# Mutating a nanobody against a rhodanese-like protein

The target is a rhodanese-like domain-containing protein from Bacillota.

Target sequence: MKELETIAFREIEKYKNDRNCIIIDLRSGEQFREGHVDGAWNIPYEYLEEARSMLPRQKLLLLYCERGGTAMLAGKELMEKGYRVKAAVGGFEH

Starting nanobody, numbered sequentially along the chain: QVQLVESGGGLVQAGGSLRLSCAASGRTRILLQIGWFRQAQGKEREFVATILTSDGSTYYTNSVKGRFTISRDDATNTVYLQMNSLKPEDTAIYYCAAAPYASPDYEDDEDFYNYWGQGTQVTVSS

Computed backbone of the complex, before any changes:
């Protein structure tokens, strides 16, 4: 079974201008509006499965949430579907 | 699949009003950001307005603020663009666009939106 790769949350914003990466914020739309990593796409976790097929398979998906738990869960789900993904350790805390 | 169909375009005199509709069908629950772009003859397509479905937040290009209002009817999966005080410079083909993700940082970026309608012509005469 593939192991989910991780990245420290504080390192995620360094990728905001990397054309080969998409930073995904799994928090609610309200949390995203109140503050988020620059360049992140908001896909609240409850919508992720329905939206998954629209995510590019050729880019690295960098996932974060508030504290890391949801990002690890979502990362495993996406990796099992063949996406390139890393889950953030830590997260965007208000 | 998602399909977007615009309607409500037409010919109107300067100072008049039109309301454009964007009807979404298919897997519409995943549409998290929906907006309007326009393309005048001989020009690049430009951002007009967008609405986020999560909280109803709206964003507008400066040239339409105070004149145009974007809104959404959740029950019918329809987004509207109310255009008041129309000017000849508003003449364009208006396109509805949608994405299954949201980012106000990319409100005006065409490449952010995955789904596009066919467009509806708005012509504002002097």
């Amino acid at each position: 079974m593939k192991e989910l790769e991780t990245i420290a949350f504080r390192e995620i914003e360094k990728y905001k201008n990397d054309r080969n990466c998409i930073i995904i914020d799994l928090r609610s739309g309200e949390q995203f509006r109140e503050g988020h990593v620059d360049g992140a796409w908001n896909i609240p976790y409850e919508y992720l499965e329905e939206a998954r097929s629209m995510l590019p398979r050729q880019k690295l998906l960098l996932l974060y949430c508030e504290r890391g738990g949801t990002a690890m869960l979502a990362g495993k789900e996406l990796m099992e579907k063949g996406y390139r993904v890393k889950a953030a350790v830590g997260g965007f805390e208000h | 699949q998602v399909q977007l169909v615009e309607s409500g375009g037409g010919l109107v005199q300067a100072g008049g009003s039109l309301r454009l509709s964007c009807a979404a069908s298919g897997r519409t629950r995943i549409l998290l950001q929906i907006g309007w772009f326009r393309q005048a003859q001989g020009k690049e397509r430009e951002f007009v307005a967008t609405i986020l479905t999560s909280d109803g937040s709206t964003y507008y290009t400066n040239s339409v603020k105070g004149r145009f209002t974007i809104s959404r009817d959740d029950a019918t999966n329809t987004v509207y663009l109310q255009m008041n005080s129309l000017k000849p410079e508003d003449t364009a083909i208006y396109y509805c666009a949608a994405a299954p993700y949201a980012s106000p940082d990319y409100e005006d970026d065409e490449d952010f939106y995955n789904y596009w309608g066919q467009g509806t012509q708005v012509t504002v005469s002097s």

All structures and binding effects here are computational predictions; nothing was measured experimentally.

## 1. A102V

Ala102, in the nanobody's CDR3 loop, makes a backbone-to-backbone hydrogen bond with target Asn42. What happens when it becomes valine?

Prediction: Computed binding goes down, and the starting design is kept. The variant has no reliable placement on the target. Valine's branched side chain may hinder the close approach of the two backbones.

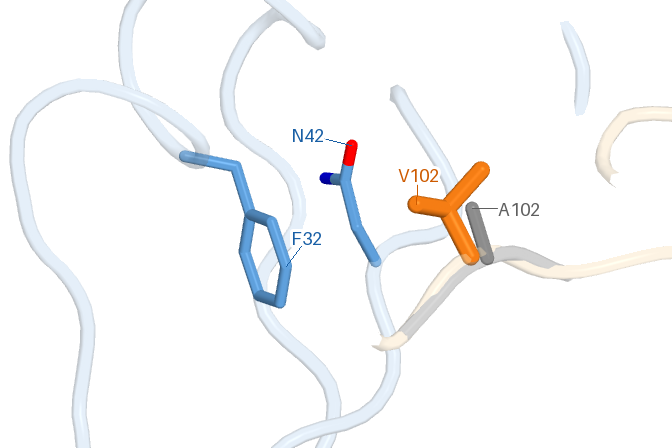
A102V near target Phe32 and Asn42, with the old side chain gray, the new one orange and target residues blue. Each close-up shows one of several predicted models, with close polar atoms joined by dashes; only those that persist from model to model count as bonds in the text.

## 2. P104I

Pro104 in CDR3 rests against target Phe32. How does isoleucine, nonpolar but without the ring, compare?

Prediction: The mutation is tolerated, scoring about level with the start, and is not kept. Ile104 touches target His36 instead. Binder Pro100 and Asp105 gain packing with target Ala51 and Gly39, respectively, while binder Ser103 loses its hydrogen bond to target Ala40. These changes may cancel out.

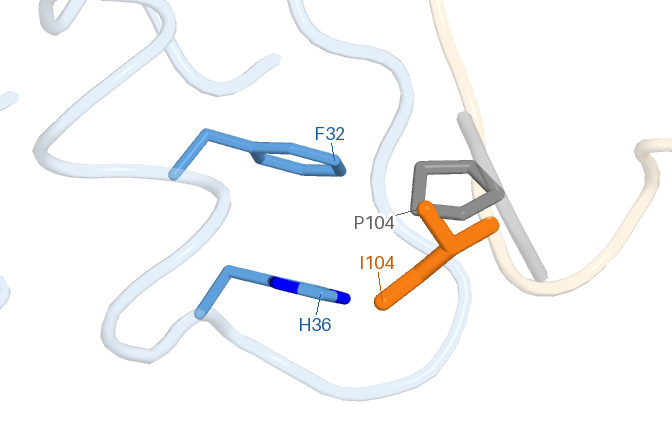
P104I with target Phe32 and His36.

## 3. R27L

Arg27 in CDR1 hydrogen-bonds to the backbone of target Glu50. What follows if leucine takes its place?

Prediction: The modelled interaction gets stronger, making this the best design so far. Leu27 lies against Glu50, so a nonpolar contact replaces the hydrogen bond. Holding a long, well-hydrated arginine in place may have cost more than its bond returned.

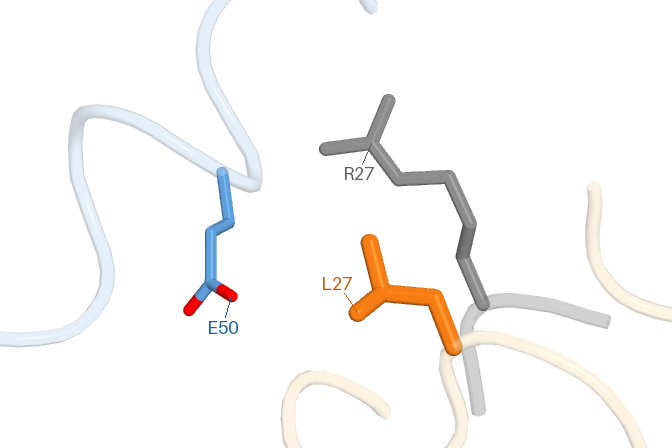
R27L beside target Glu50.

## 4. S103W

Ser103 in CDR3 hydrogen-bonds to the backbone of target Ala40 and touches target Trp41. What does tryptophan do here?

Prediction: It is expected to be severely damaging, and serine stays. No dependable bound structure emerges. Tryptophan removes serine's hydroxyl and probably needs more room than there is beside the target backbone.

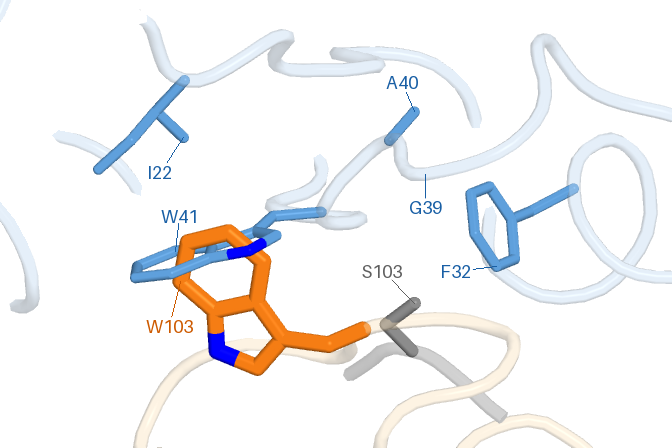
S103W laid onto the earlier design's pose, with target Ile22, Phe32, Gly39, Ala40 and Trp41.

## 5. Y101L

Tyr101 in CDR3 lies across Trp41 and Ile43 on a target strand. How does leucine fare against this hydrophobic pair?

Prediction: The variant scores far below the best design so far and is dropped. Its position on the target is uncertain. Hydrophobicity alone seems insufficient, perhaps because leucine lacks tyrosine's reach.

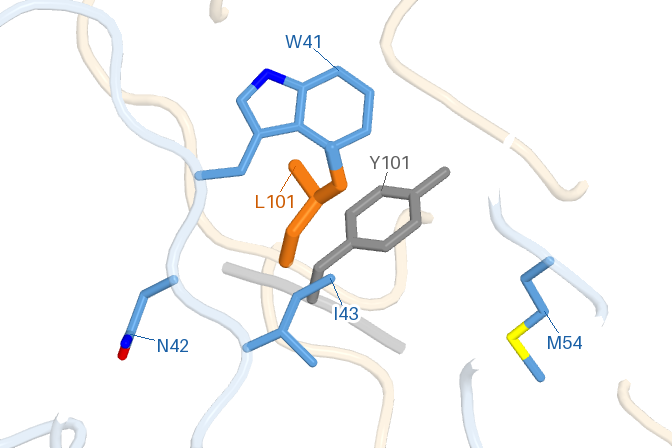
Y101L with target Trp41, Asn42, Ile43 and Met54.

## 6. Y101V

Valine is common in strands and branches close to the backbone. What if it replaces binder Tyr101 against target Trp41 and Ile43?

Prediction: Computed binding falls sharply, so the mutation is discarded. Again the complex cannot be modelled with confidence. The two results together suggest that short, branched side chains cannot span this patch.

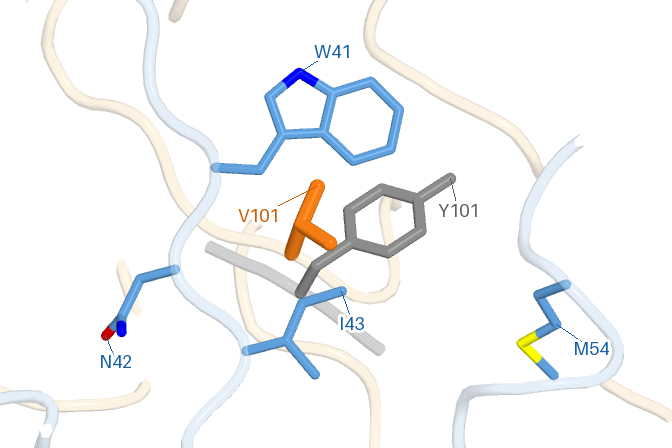
Y101V with target Trp41, Asn42, Ile43 and Met54.

## 7. I30R

Ile30 in CDR1 sits against target Glu50. What is the effect of putting a positively charged arginine beside this acidic residue?

Prediction: The calculation disfavors it, and isoleucine stays. Arg30 touches and hydrogen-bonds to target Tyr47, and its backbone bonds to Glu50. Binder Arg29 trades its salt bridge with Glu50 for hydrogen bonds to that residue's backbone and to target Ser53, while binder Leu27 loses its Glu50 contact. The losses may outweigh the new bonds.

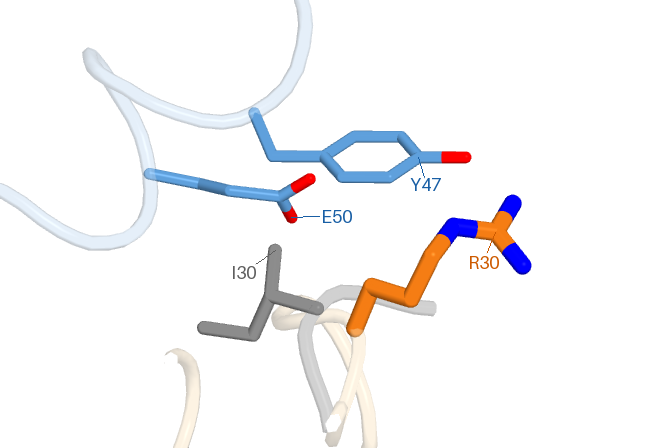
I30R with target Tyr47 and Glu50.

## 8. D105N

Asp105 in CDR3 hydrogen-bonds to the backbone of target Gly39. Asparagine has nearly the same shape but no charge. Does the difference matter?

Prediction: The modelled interaction gets much weaker, and aspartate is retained. The variant settles into no trustworthy arrangement. A carboxylate may accept the backbone hydrogen bond better than an amide, or help shape the loop, but the contacts cannot settle this.

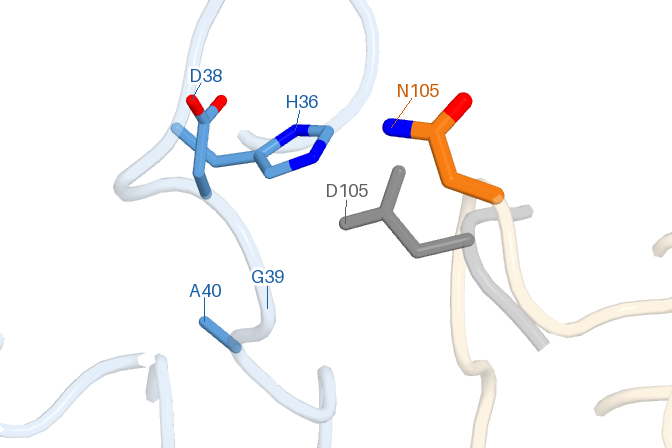
D105N laid onto the earlier design's pose, with target His36, Asp38, Gly39 and Ala40.

## 9. D55W

Asp55 in CDR2 touches target Arg33 and forms a salt bridge with it. What comes of exchanging that charge for tryptophan's large ring?

Prediction: Computed binding goes up, and D55W joins R27L in the best design so far. Trp55 covers Gly29, Phe32 and Arg33 on a target helix. This broader contact is plausibly worth more than a salt bridge that has to compete with water.

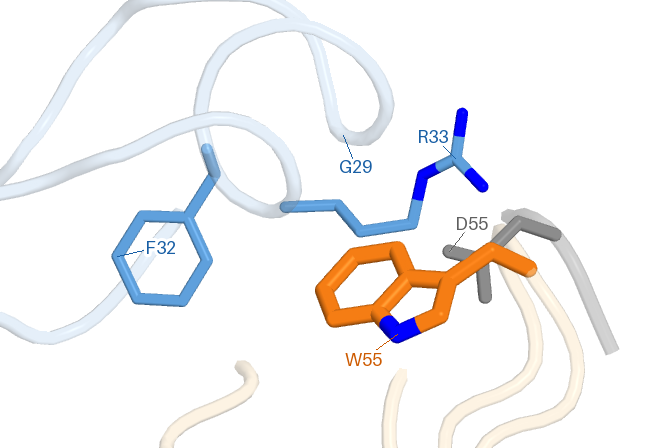
D55W with target Gly29, Phe32 and Arg33.

## 10. S103Y

Binder Ser103 still bonds to the target's Ala40 backbone and touches its Trp41. How does tyrosine, which also carries a hydroxyl, perform?

Prediction: It is strongly disfavored by the calculation and set aside. No convincing complex is found. Tyrosine's hydroxyl sits beyond a bulky ring, probably too far out to reproduce serine's bond.

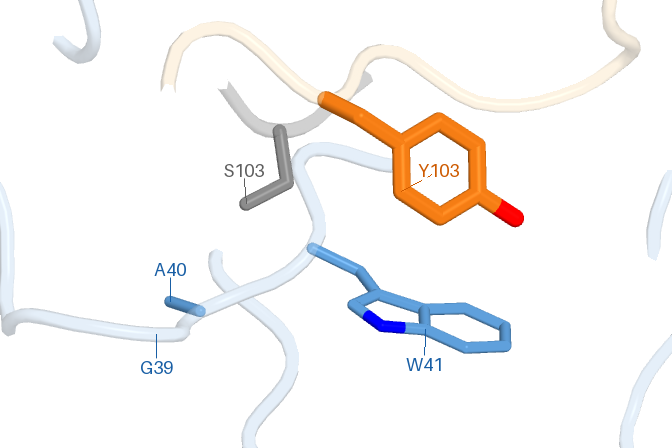
S103Y with target Gly39, Ala40 and Trp41.

## 11. A102I

Binder Ala102 pairs its backbone with that of target Asn42. What does isoleucine's extra nonpolar surface bring?

Prediction: The variant scores far below the best design so far, so alanine remains. The nanobody cannot be placed reliably. As with valine, bulk next to the main chain probably obstructs the backbone pairing.

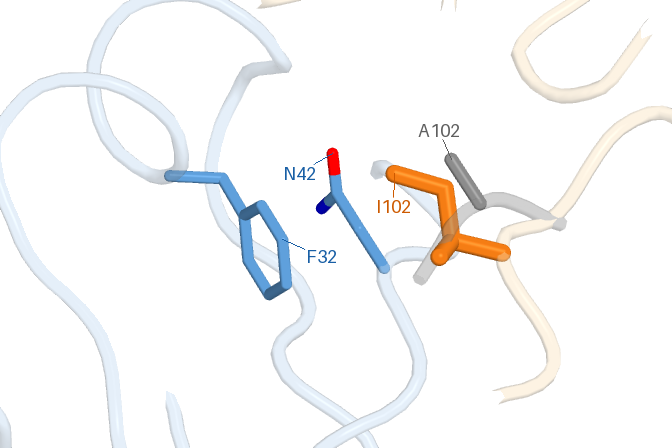
A102I with target Phe32 and Asn42.

## 12. S54K

Ser54 in CDR2 only grazes target Gly29. What changes with the longer, positively charged lysine?

Prediction: The modelled interaction gets weaker, and the mutation is left behind. Lys54 reaches target Tyr47 and binder Trp55 gains a hydrogen bond to the Gly29 backbone, but binder Ile30 loses its contact with Tyr47. Lysine may be displacing a better partner for that ring.

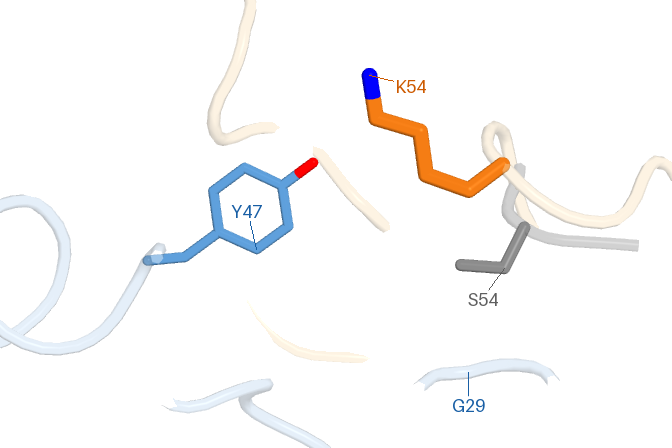
S54K with target Gly29 and Tyr47.

## 13. Y101K

Binder Tyr101 now contacts target Trp41, Ile43 and Leu55. How does lysine fare on this surface?

Prediction: The mutation is expected to be advantageous and is carried forward with R27L and D55W. Lys101 keeps the Trp41 and Ile43 contacts, though not the one with Leu55. Its long, unbranched chain may supply the reach that leucine and valine lack while leaving the charge in water. The contacts do not explain why it surpasses tyrosine.

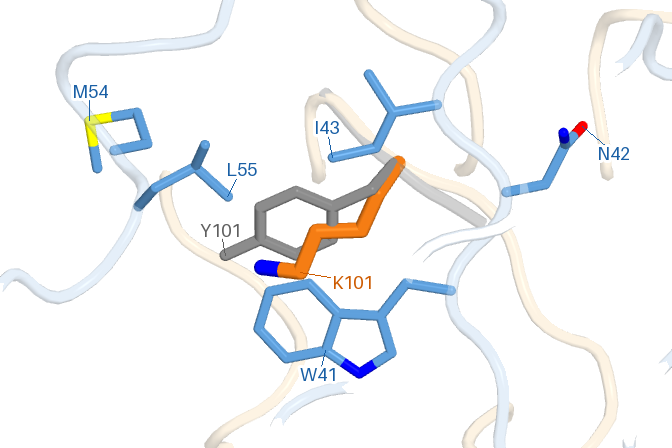
Y101K with target Trp41, Asn42, Ile43, Met54 and Leu55.

## 14. A102V

With lysine now next door, binder Ala102 still shares a backbone hydrogen bond with target Asn42. What does valine do in this setting?

Prediction: Computed binding drops steeply, and alanine is kept. Once more there is no credible bound arrangement. The apparent need for a small residue here persists despite the mutations elsewhere.

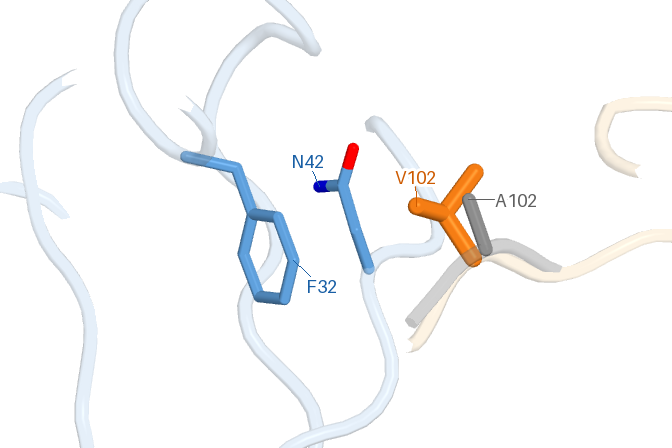
A102V laid onto the earlier design's pose, with target Phe32 and Asn42.

## 15. S103V

Binder Ser103 retains its hydrogen bond to the target's Ala40 backbone. What about valine, which is much smaller than the aromatic residues tried here?

Prediction: It is computed to be highly damaging and is not adopted. Its binding position is unresolved. With all three replacements disfavored, serine's small size, its well-placed hydroxyl or both appear to matter.

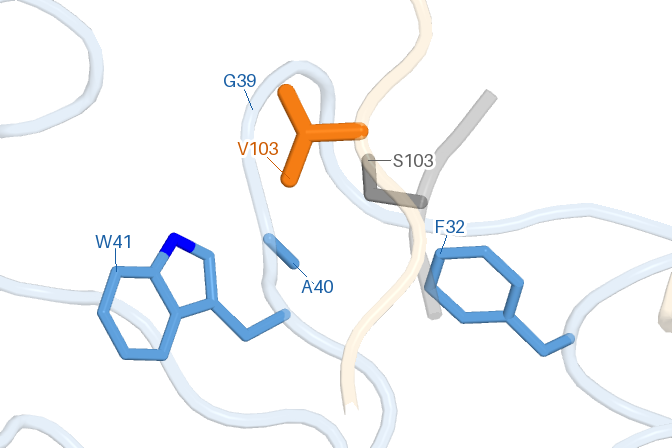
S103V with target Phe32, Gly39, Ala40 and Trp41.

## 16. E110P

Glu110 in CDR3 makes no lasting contact with the target. What happens when proline removes its charge and restricts its backbone?

Prediction: The mutation is tolerated, with computed binding essentially unchanged, and is not carried forward. Pro110 has no consistent target contact either, which probably explains the indifference.

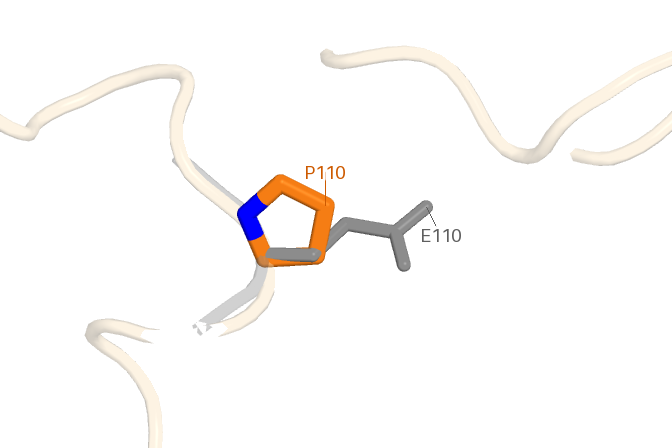
E110P, with no target residue close enough to be drawn.

## What does this target want from a binder?

The best design overall is R27L + D55W + Y101K. It scores far above the start in the calculation, and its interface is predicted with moderate confidence.

Final sequence: QVQLVESGGGLVQAGGSLRLSCAASGLTRILLQIGWFRQAQGKEREFVATILTSWGSTYYTNSVKGRFTISRDDATNTVYLQMNSLKPEDTAIYYCAAAPKASPDYEDDEDFYNYWGQGTQVTVSS

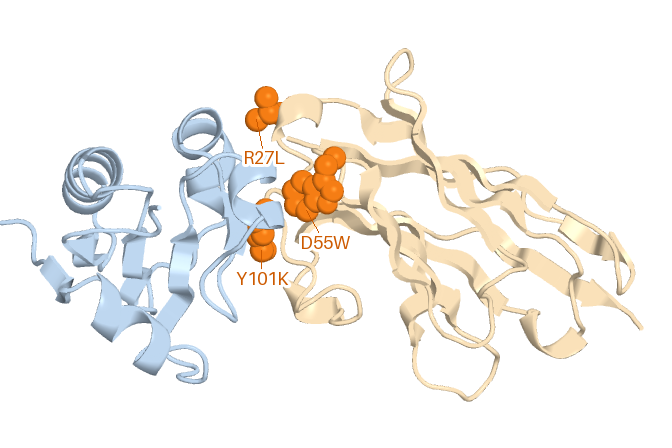
The whole final complex, with the target pale blue, the binder pale orange and side chains that differ from the start as orange spheres.

The predictions favor a close fit between CDR3 and the target stretch from Gly39 to Ile43. Binder Ala102, Ser103 and Asp105 hydrogen-bond to the target backbone, and the preferred side chains are a small one at 102, a short hydroxyl-bearing one at 103 and a carboxylate at 105. Binder position 101 appears to need length to lie across target Trp41 and Ile43, with lysine favored over tyrosine. Binder Tyr106 and Phe112 also touch Trp41 but are untested, while positions 104 and 110 each tolerate the one replacement tried.

On either side of this core, the predictions favor nonpolar packing: binder Leu27 against target Glu50, binder Ile30 against target Tyr47, Glu50 and Ala51, and binder Trp55 against target Gly29 and Arg33.

In the binder, they disfavor added bulk at 102 or 103, short branched residues at 101 and a neutral amide at 105. They also disfavor arginine at 30 and lysine at 54, where new contacts come at the expense of existing ones.